# Reading a Nanobody Interface Edit by Edit

Target, Cobalamin-dependent protein: MRRGLRTSRRPAAAGGLDVVLATIASDSHTWNLIFLELLLREWGHRVVNLGPCVPDALLRGECQARRPDLVVISTVNGHGADEGARLARTLRAAPGLGTVPLVIGGKLGTGQEDPLVSARNLVDAGFSAVFGHDNGGMARFRRFVDRVGAGARC

Starting binder, a nanobody numbered sequentially along its chain: DVQLVESGGGLVQAGGSLRVSCAASGRTESLFSMGWFRQAPGKEREFVAAIDLFSDITYYADSVKGRFTISRDSAKNTVYLQMNSLKPEDTAVYYCAASRGTTVRLAKRPSGYNYWGQGTQVTVSS

This is the structural model for those sequences.
Amino acid sequence: MRRGLRTSRRPAAAGGLDVVLATIASDSHTWNLIFLELLLREWGHRVVNLGPCVPDALLRGECQARRPDLVVISTVNGHGADEGARLARTLRAAPGLGTVPLVIGGKLGTGQEDPLVSARNLVDAGFSAVFGHDNGGMARFRRFVDRVGAGARC
Amino acid sequence: DVQLVESGGGLVQAGGSLRVSCAASGRTESLFSMGWFRQAPGKEREFVAAIDLFSDITYYADSVKGRFTISRDSAKNTVYLQMNSLKPEDTAVYYCAASRGTTVRLAKRPSGYNYWGQGTQVTVSS
């Protein structure tokens, strides 16, 4: 009874967003996830941190069950461009996940790829936005999250 | 609440150029994309071009790629469609649209847009 009344239909306003946070299946790093979890909570959001090495199917199942307002992928192992695209296609093909805000950030390549081409490929695969490892990426991420919240308040 | 107002339509000869504009007002802070659709008499509304307002990534229908350019002025919440090398088959009512949705894949379909302008007529004569 109580769970049905408190699902992802809650107003996002000052109560924040329901966020699922994860990395890609091949990435075992945890510090980036912990940092982002704390930051998102400081901004007023509720975060479910799925941890490192999240298989695409597990992420899909968790997102379908939780119906988050935002899905954040953080990866720093250099495989984010290729594995991220596969992950996005998997999520977008799943019932109920076609429109959820989905973002990826961190160190997405090895430095030999053109970052603009990688970002376009990730967006084409289904990401809503891509945040690189540059100095401005955190500010742009904050603005994106705030804009998601503004849309939910409408 | 978001309002969209198109301007700049008109009559132009084949091979010519025209620029249409769309000014967005109201609660625009929730918008993630804007785009252009067109509808010729007796046809369904079809996608022309879109721009992601956060990343500035642009998308075009194959029929206009290389001839049309979408751009924006973030200071004025205005989106432009520069139409070059115009053909009679480009004749249509051009509609501006705006979306709160973050998924670009849906930005190529009318159902991906929450707000629509009134349309501006573009007529290309031979």

Every structure and every binding effect described here is computed; none has been measured.

## Ile57 to Met and Tyr59 to Glu

Both edits fall in CDR2 of the binder. In the baseline, Ile57 packs against the target's Arg120 and Val123, while Tyr59 hydrogen-bonds to the target's Asp124.

Swapping in Met57 and Glu59 is predicted to leave the nanobody a weaker binder of the target, so the baseline stays. The model gives no reliable placement for either new side chain. A likely contributor is charge: Glu59 brings a negative group towards Asp124, which is also negative.

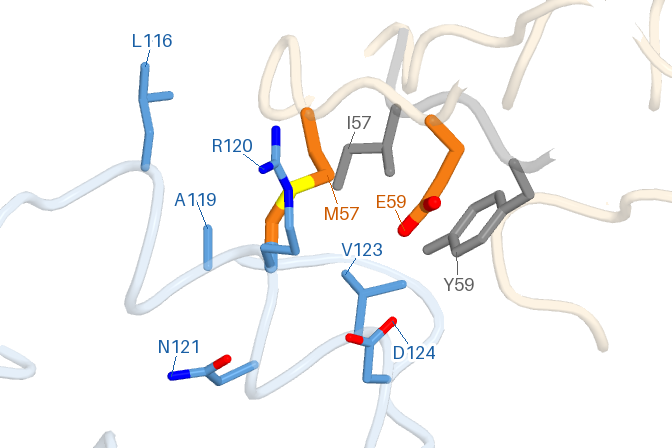
Close-up of Ile57 to Met and Tyr59 to Glu, with the old side chains in gray, the new ones in orange and target residues, including Arg120, Val123 and Asp124, in blue. These views use one predicted model apiece and draw its polar contacts as dashes; some don't hold up in repeat predictions, and the text doesn't count them.

## Ser30 to Trp and Phe54 to Leu

Ser30, in CDR1, only grazes the target, near Arg147, Ala150, Gly151 and Cys154. Phe54, in CDR2, is more deeply engaged, packing on the target's Phe131, Arg140, Arg143 and Phe144.

This pair of edits appears detrimental to binding in the prediction, and the baseline is kept. No trustworthy pose shows where Trp30 or Leu54 settles. Leucine is greasy but not aromatic, so it probably replaces only part of what Phe54 offers; the share owed to Trp30 can't be separated.

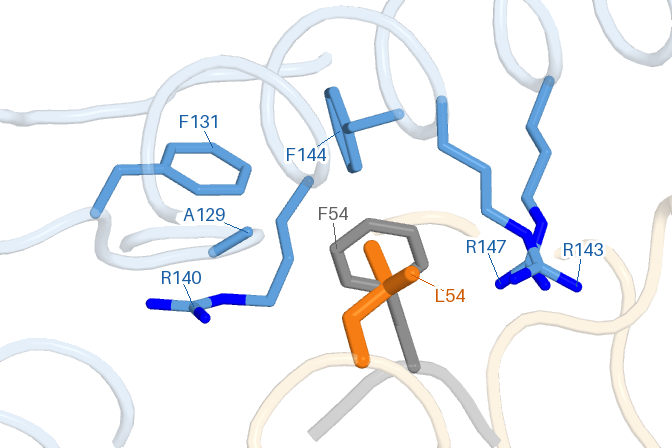
Close-up of Phe54 to Leu beside the target's Phe131, Arg140, Arg143 and Phe144.

## Ser30 to Asn and Leu31 to Val

These CDR1 neighbors behave differently in the baseline. Ser30 makes its light contacts with Arg147, Ala150, Gly151 and Cys154 of the target, while Leu31 uses its backbone to hydrogen-bond to Arg147.

Introduced into the baseline, Asn30 and Val31 produce a large predicted loss in binding, and neither is carried forward. Their contacts can't be read with any certainty. Valine still has a backbone, so the Leu31 bond isn't ruled out by chemistry alone, and the contacts leave the size of the loss unexplained.

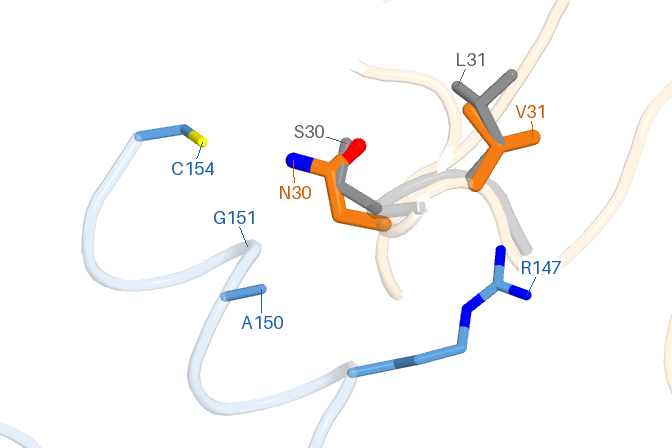
Close-up of Ser30 to Asn and Leu31 to Val near the target's Arg147, Ala150, Gly151 and Cys154.

## Tyr59 to Arg and Leu106 to Ile

Tyr59 is the CDR2 residue hydrogen-bonded to the target's Asp124. Leu106, in CDR3, has only a slight contact with the target's Thr99.

With the baseline as reference, Arg59 and Ile106 together are expected to lower affinity for the target by a wide margin. The baseline is unchanged. The model can't settle the new side chains. Arginine could in principle attract Asp124, but it lacks tyrosine's aromatic ring and adds positive charge near the target's Arg120, which may outweigh that attraction.

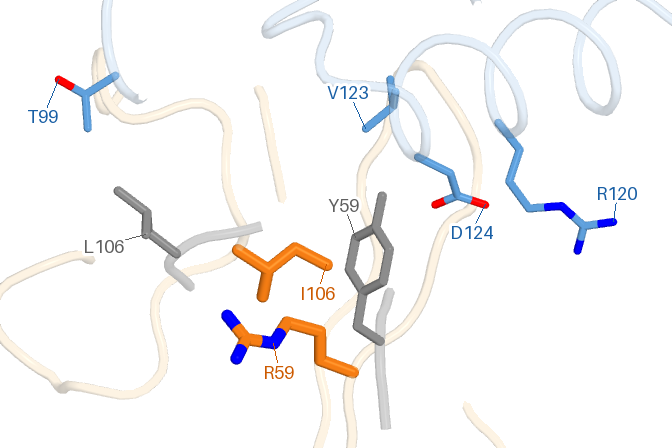
Close-up of Tyr59 to Arg and Leu106 to Ile, with the target's Thr99, Arg120 and Asp124.

## Glu29 to Asp, Thr58 to Pro and Thr102 to Val

Glu29, in CDR1, lightly touches the target's Arg147 and Ala150. Thr58, in CDR2, makes a backbone hydrogen bond to Arg120. Thr102, in CDR3, packs on Pro101 and Phe144 and hydrogen-bonds to Ser128 through both backbone and side chain.

Swapping in all three is predicted to give a weaker binder of the target, and the baseline stands. The new contacts are too uncertain to describe. Valine is close to threonine in size but has no hydroxyl, so losing the side-chain bond to Ser128 is one plausible cost among the three edits.

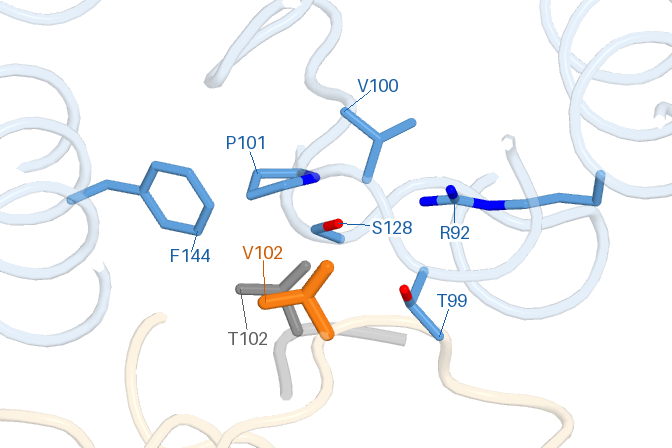
Close-up of Thr102 to Val facing the target's Pro101, Ser128 and Phe144.

## Phe54 to Tyr and Val104 to Phe

Phe54 packs among the target's Phe131, Arg140, Arg143 and Phe144. Val104, in CDR3, packs on the target's Val123.

The combination of Tyr54 and Phe104 appears strongly detrimental to binding, according to the prediction, and the baseline is retained. Neither side chain has a dependable modelled position. Tyrosine keeps the ring but adds a polar hydroxyl, which may sit poorly where Phe54 was packed; the larger Phe104 could equally be at fault.

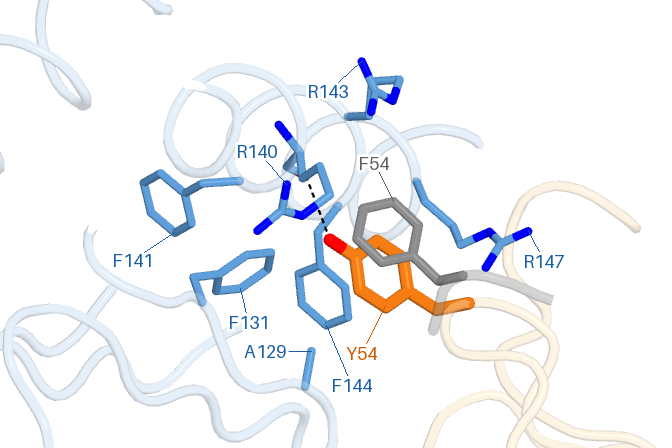
Close-up of Phe54 to Tyr among the target's Phe131, Arg140, Arg143 and Phe144.

## Thr102 to Lys and Arg105 to Phe

Both edits are in CDR3. Thr102 packs on the target's Pro101 and Phe144 and bonds to Ser128. Arg105 packs on the target's Arg92, even though the two carry like charge.

Introduced into the baseline, Lys102 and Phe105 produce a predicted loss in binding, so neither is kept. The model doesn't resolve their contacts. Threonine is both small and polar; lysine is polar but long and charged, which may make it a poor substitute at position 102.

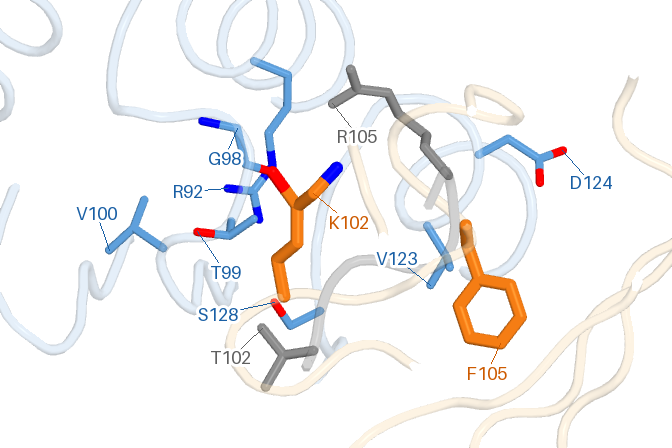
Close-up of Thr102 to Lys and Arg105 to Phe, with the target's Arg92, Gly98 and Ser128.

## Tyr59 to Trp and Arg105 to Asp

Here the CDR2 partner of the target's Asp124, Tyr59, is edited alongside Arg105, the CDR3 residue resting on the target's Arg92.

Measured against the baseline, Trp59 and Asp105 are modelled to lower affinity for the target, and the baseline remains. No firm pose is available. Asp105 might be expected to attract Arg92, so simple charge pairing doesn't account for the result. Trp59 keeps an aromatic ring but gives up tyrosine's hydroxyl, which may matter beside Asp124.

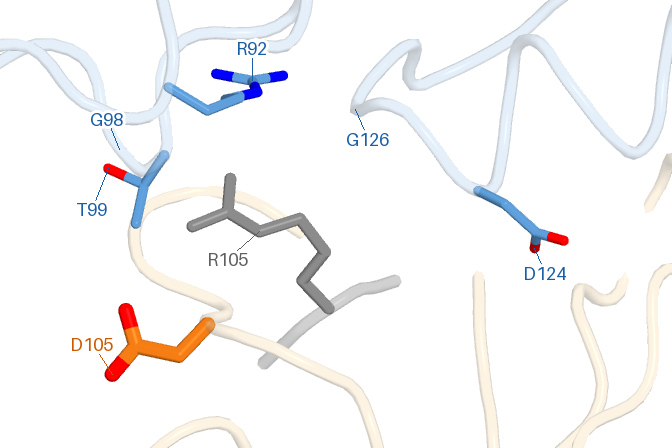
Close-up of Arg105 to Asp, laid onto the earlier design's pose, near the target's Arg92 and Gly98.

## Ser30 to Leu, Leu53 to Glu and Phe54 to Leu

Ser30 skims the target around Arg147 and Ala150. Leu53, in CDR2, also has just a light contact with Arg147. Phe54 packs on Phe131, Arg140, Arg143 and Phe144.

Swapping in these edits is predicted to leave the nanobody a weaker binder of the target; the baseline carries on. The model is unsure where the new side chains lie. The loss of Phe54's aromatic ring is a reasonable suspect, but the edits at 30 and 53 can't be cleared.

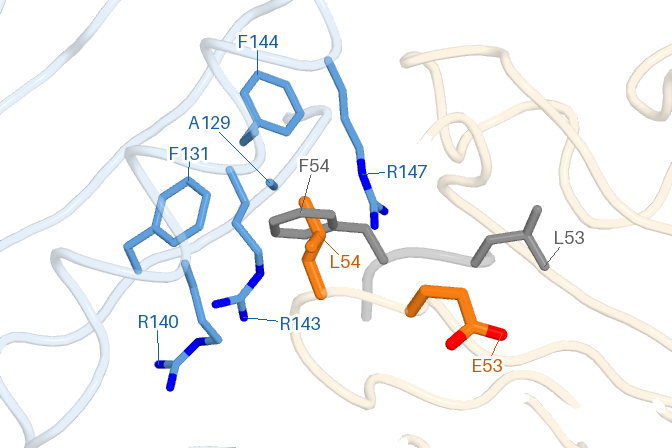
Close-up of Leu53 to Glu and Phe54 to Leu, with the target's Phe131, Arg140, Phe144 and Arg147.

## Glu29 to Asn and Ile57 to Phe

Glu29 lightly touches the target's Arg147 and Ala150, and Ile57 packs on Arg120 and Val123.

This candidate appears highly beneficial to binding, by prediction, and both edits enter the baseline. Asn29 keeps the same light contacts. Phe57 retains Arg120 and Val123 and adds Ala119. Elsewhere, the binder's Tyr59 now also packs on Arg120, and its Arg100 on Cys154. The larger, aromatic Phe57 probably fills this greasy patch better, though Asn29 came with it.

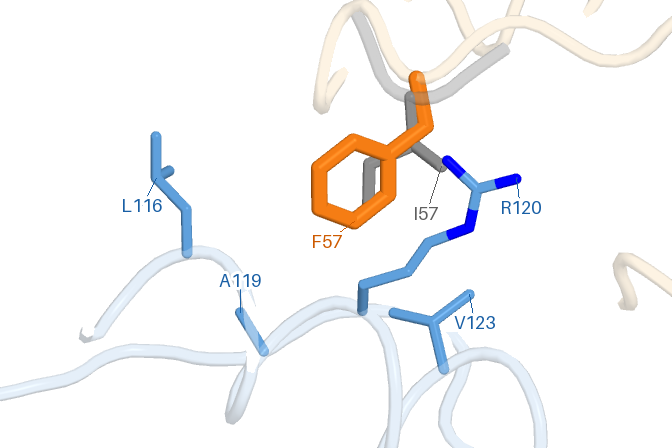
Close-up of Ile57 to Phe packed near the target's Ala119, Arg120 and Val123.

## Ser30 to Thr and Ser55 to Asn

In the new baseline, Ser30 packs on the target's Ala150. Ser55, in CDR2, has no steady contact with the target.

Introduced into the baseline, Thr30 and Asn55 produce a predicted gain in binding, and both are carried forward. Thr30 packs on Ala150 and Gly151. Asn55 hydrogen-bonds through its side chain to the backbone of Ser128 and to Arg140, while the binder's Thr103 gains a hydrogen bond to Arg92. Asparagine's longer polar side chain plausibly explains the new bonds at 55, but not how the gain divides between the edits.

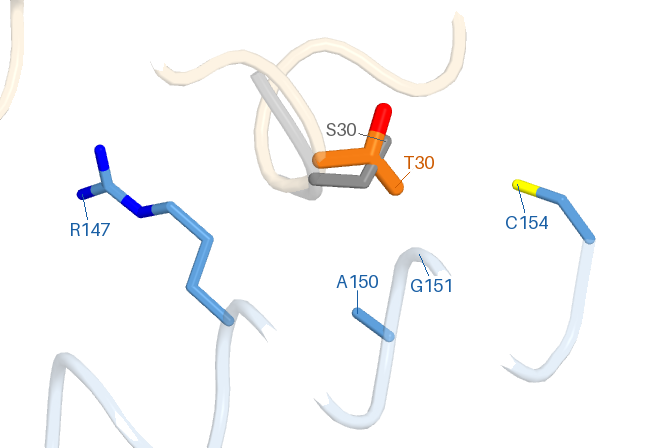
Close-up of Ser30 to Thr against the target's Ala150 and Gly151.

## Thr30 to Ser and Leu53 to Phe

This candidate returns position 30 to serine and enlarges position 53. Thr30 packs on the target's Ala150 and Gly151; Leu53 grazes Arg147.

Relative to the baseline, the pair is expected to lower affinity for the target, so Thr30 and Leu53 stay. Ser30 falls back to light contacts, and Phe53 touches Arg147 no more firmly than leucine did. The hydrogen bonds from Asn55 to Arg140 and from Thr103 to Arg92 disappear, and the binder's Arg72 comes near the like-charged Arg147. Serine's missing methyl group may account for the looser packing at 30.

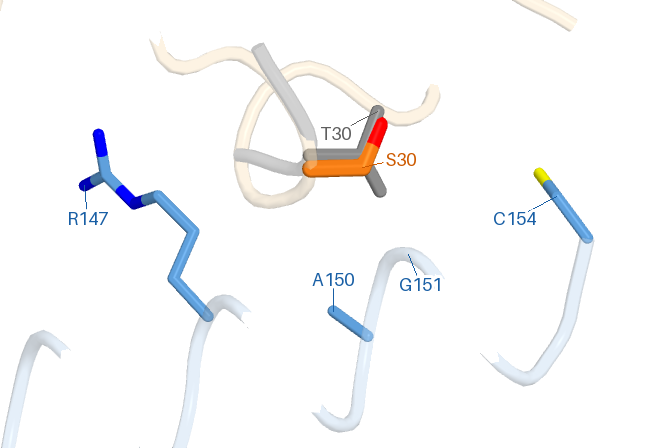
Close-up of Thr30 to Ser near the target's Arg147, Ala150 and Gly151.

## Phe32 to Thr and Phe54 to Ile

Phe32, in CDR1, packs on the target's Phe144, Arg147 and Val148. Phe54 now packs on Ala129 as well as Phe131, Arg140, Arg143 and Phe144.

Swapping in Thr32 and Ile54 is predicted to leave a far weaker binder of the target, and the baseline is untouched. The replacement contacts can't be placed reliably. Both edits remove an aromatic ring from the area around Phe144, a likely shared cause.

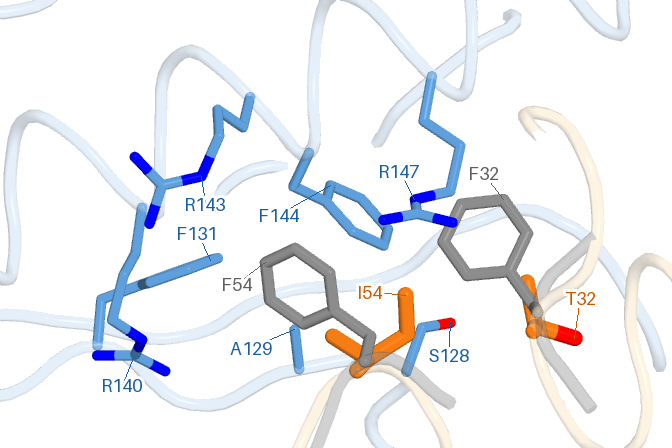
Close-up of Phe32 to Thr and Phe54 to Ile around the target's Phe131, Arg140, Phe144 and Arg147.

## Asn55 to Asp and Phe57 to Ile

Asn55 hydrogen-bonds to Arg140 and to the backbone of Ser128. Phe57 packs on Ala119, Arg120 and Val123.

The two edits appear severely detrimental to binding in the prediction, and neither is kept. Asp55 forms a salt bridge with Arg140 but loses the bond to Ser128, and Ile57 retains only Arg120. Thr102 and Val104 gain packing on Ser128 and Val123, while Thr103 and Arg105 lose contacts with Arg92. The new salt bridge evidently doesn't compensate, perhaps because the smaller Ile57 covers less of the greasy patch.

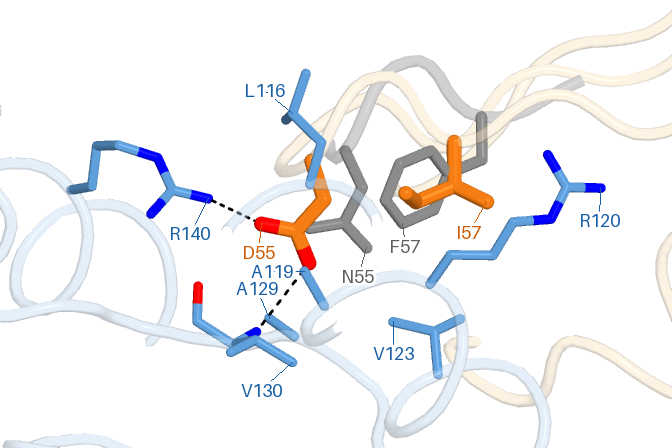
Close-up of Asn55 to Asp and Phe57 to Ile, with the target's Ala119, Arg120, Val123 and Arg140.

## Phe54 to Leu and Tyr59 to Asn

Phe54 sits among Ala129, Phe131, Arg140, Arg143 and Phe144 of the target. Tyr59 packs on Arg120 and hydrogen-bonds to Asp124.

Introduced into the baseline, Leu54 and Asn59 produce a large predicted loss in binding, and the baseline holds. Their modelled positions are too doubtful to interpret. Each edit discards an aromatic ring, and Asn59, though polar, is probably too small to replace both of tyrosine's roles.

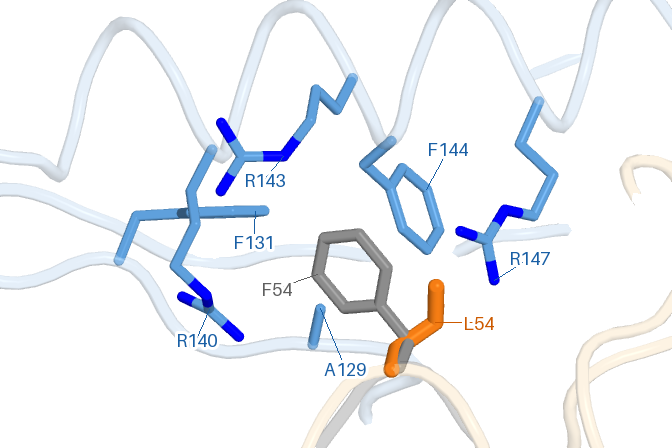
Close-up of Phe54 to Leu, laid onto the earlier design's pose, near the target's Phe131, Arg140, Arg143 and Phe144.

## Arg27 to Leu, Gly101 to Asn and Asn114 to Asp

Arg27, in CDR1, hydrogen-bonds to the backbone of the target's Ala150 and packs on Cys154. Gly101 and Asn114, both in CDR3, have no steady contact with the target.

Against the baseline, this trio is predicted to raise affinity for the target, and all three edits are adopted. Leu27 retains only a light touch on Cys154, Asn101 grazes Thr99, and Asp114 still makes no steady contact. Arg105 gains a hydrogen bond to the backbone of Gly98, but Phe32 loses Val148 and Thr103 its bond to Arg92. These mixed contacts don't clearly explain the gain. Less positive charge facing an arginine-rich surface is one possibility.

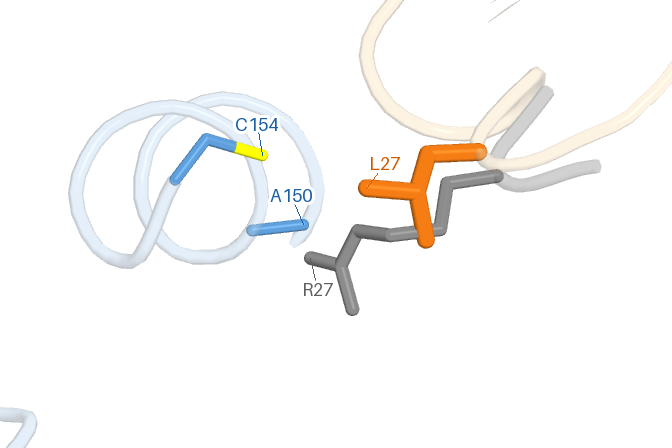
Close-up of Arg27 to Leu near the target's Ala150 and Cys154.

## The Overall Best

The last candidate is the overall best, predicted to bind far better than the starting nanobody. It carries Leu27, Asn29, Thr30, Asn55, Phe57, Asn101 and Asp114.

Final binder: DVQLVESGGGLVQAGGSLRVSCAASGLTNTLFSMGWFRQAPGKEREFVAAIDLFNDFTYYADSVKGRFTISRDSAKNTVYLQMNSLKPEDTAVYYCAASRNTTVRLAKRPSGYDYWGQGTQVTVSS

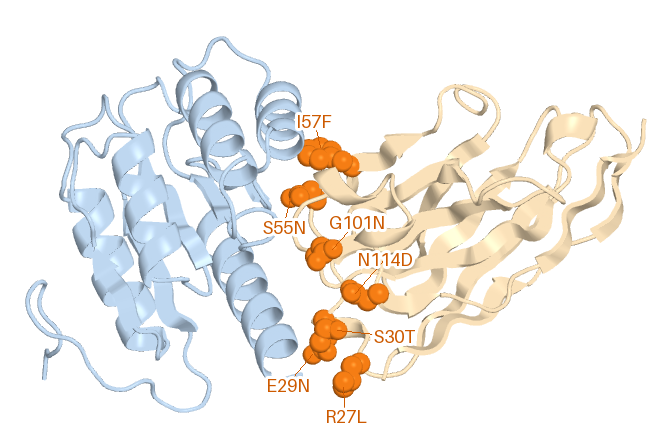
The whole final complex, with the target in pale blue, the binder in pale orange and side chains that differ from the start as orange spheres.

## What This Target Wants from a Binder

The predictions favor a CDR2 centered on aromatic residues. Phe54 packs around Phe131, Arg140, Arg143 and Phe144, and every candidate replacing it with leucine, isoleucine or tyrosine fares worse, though always alongside other edits. At position 57, phenylalanine is favored over isoleucine, covering Leu116, Ala119, Arg120 and Val123 in the final model. Tyr59 is best left alone: it combines a ring against Arg120 with a hydrogen bond to Asp124, and glutamate, arginine, tryptophan and asparagine all appear in losing candidates.

Around this core, small polar side chains do well. Asn55 reaches Ser128 and Arg140, and aspartate's salt bridge is no proven improvement. Thr102 suits Ser128, Pro101 and Phe144 better than valine or lysine appears to. Thr30 fits beside Ala150 and Gly151, where tryptophan, asparagine and leucine all accompany losses. In CDR1, Phe32 is worth keeping for Phe144 and Arg147.

Arg105 also merits keeping, despite its like-charged neighbor Arg92, since phenylalanine and aspartate both appear in weaker candidates. The edits at 27, 29, 101 and 114 belong to successful combinations, but their separate value remains unknown. Above all, the predictions advise against trimming the aromatic core or trusting a single attractive charge pair to make up for lost packing.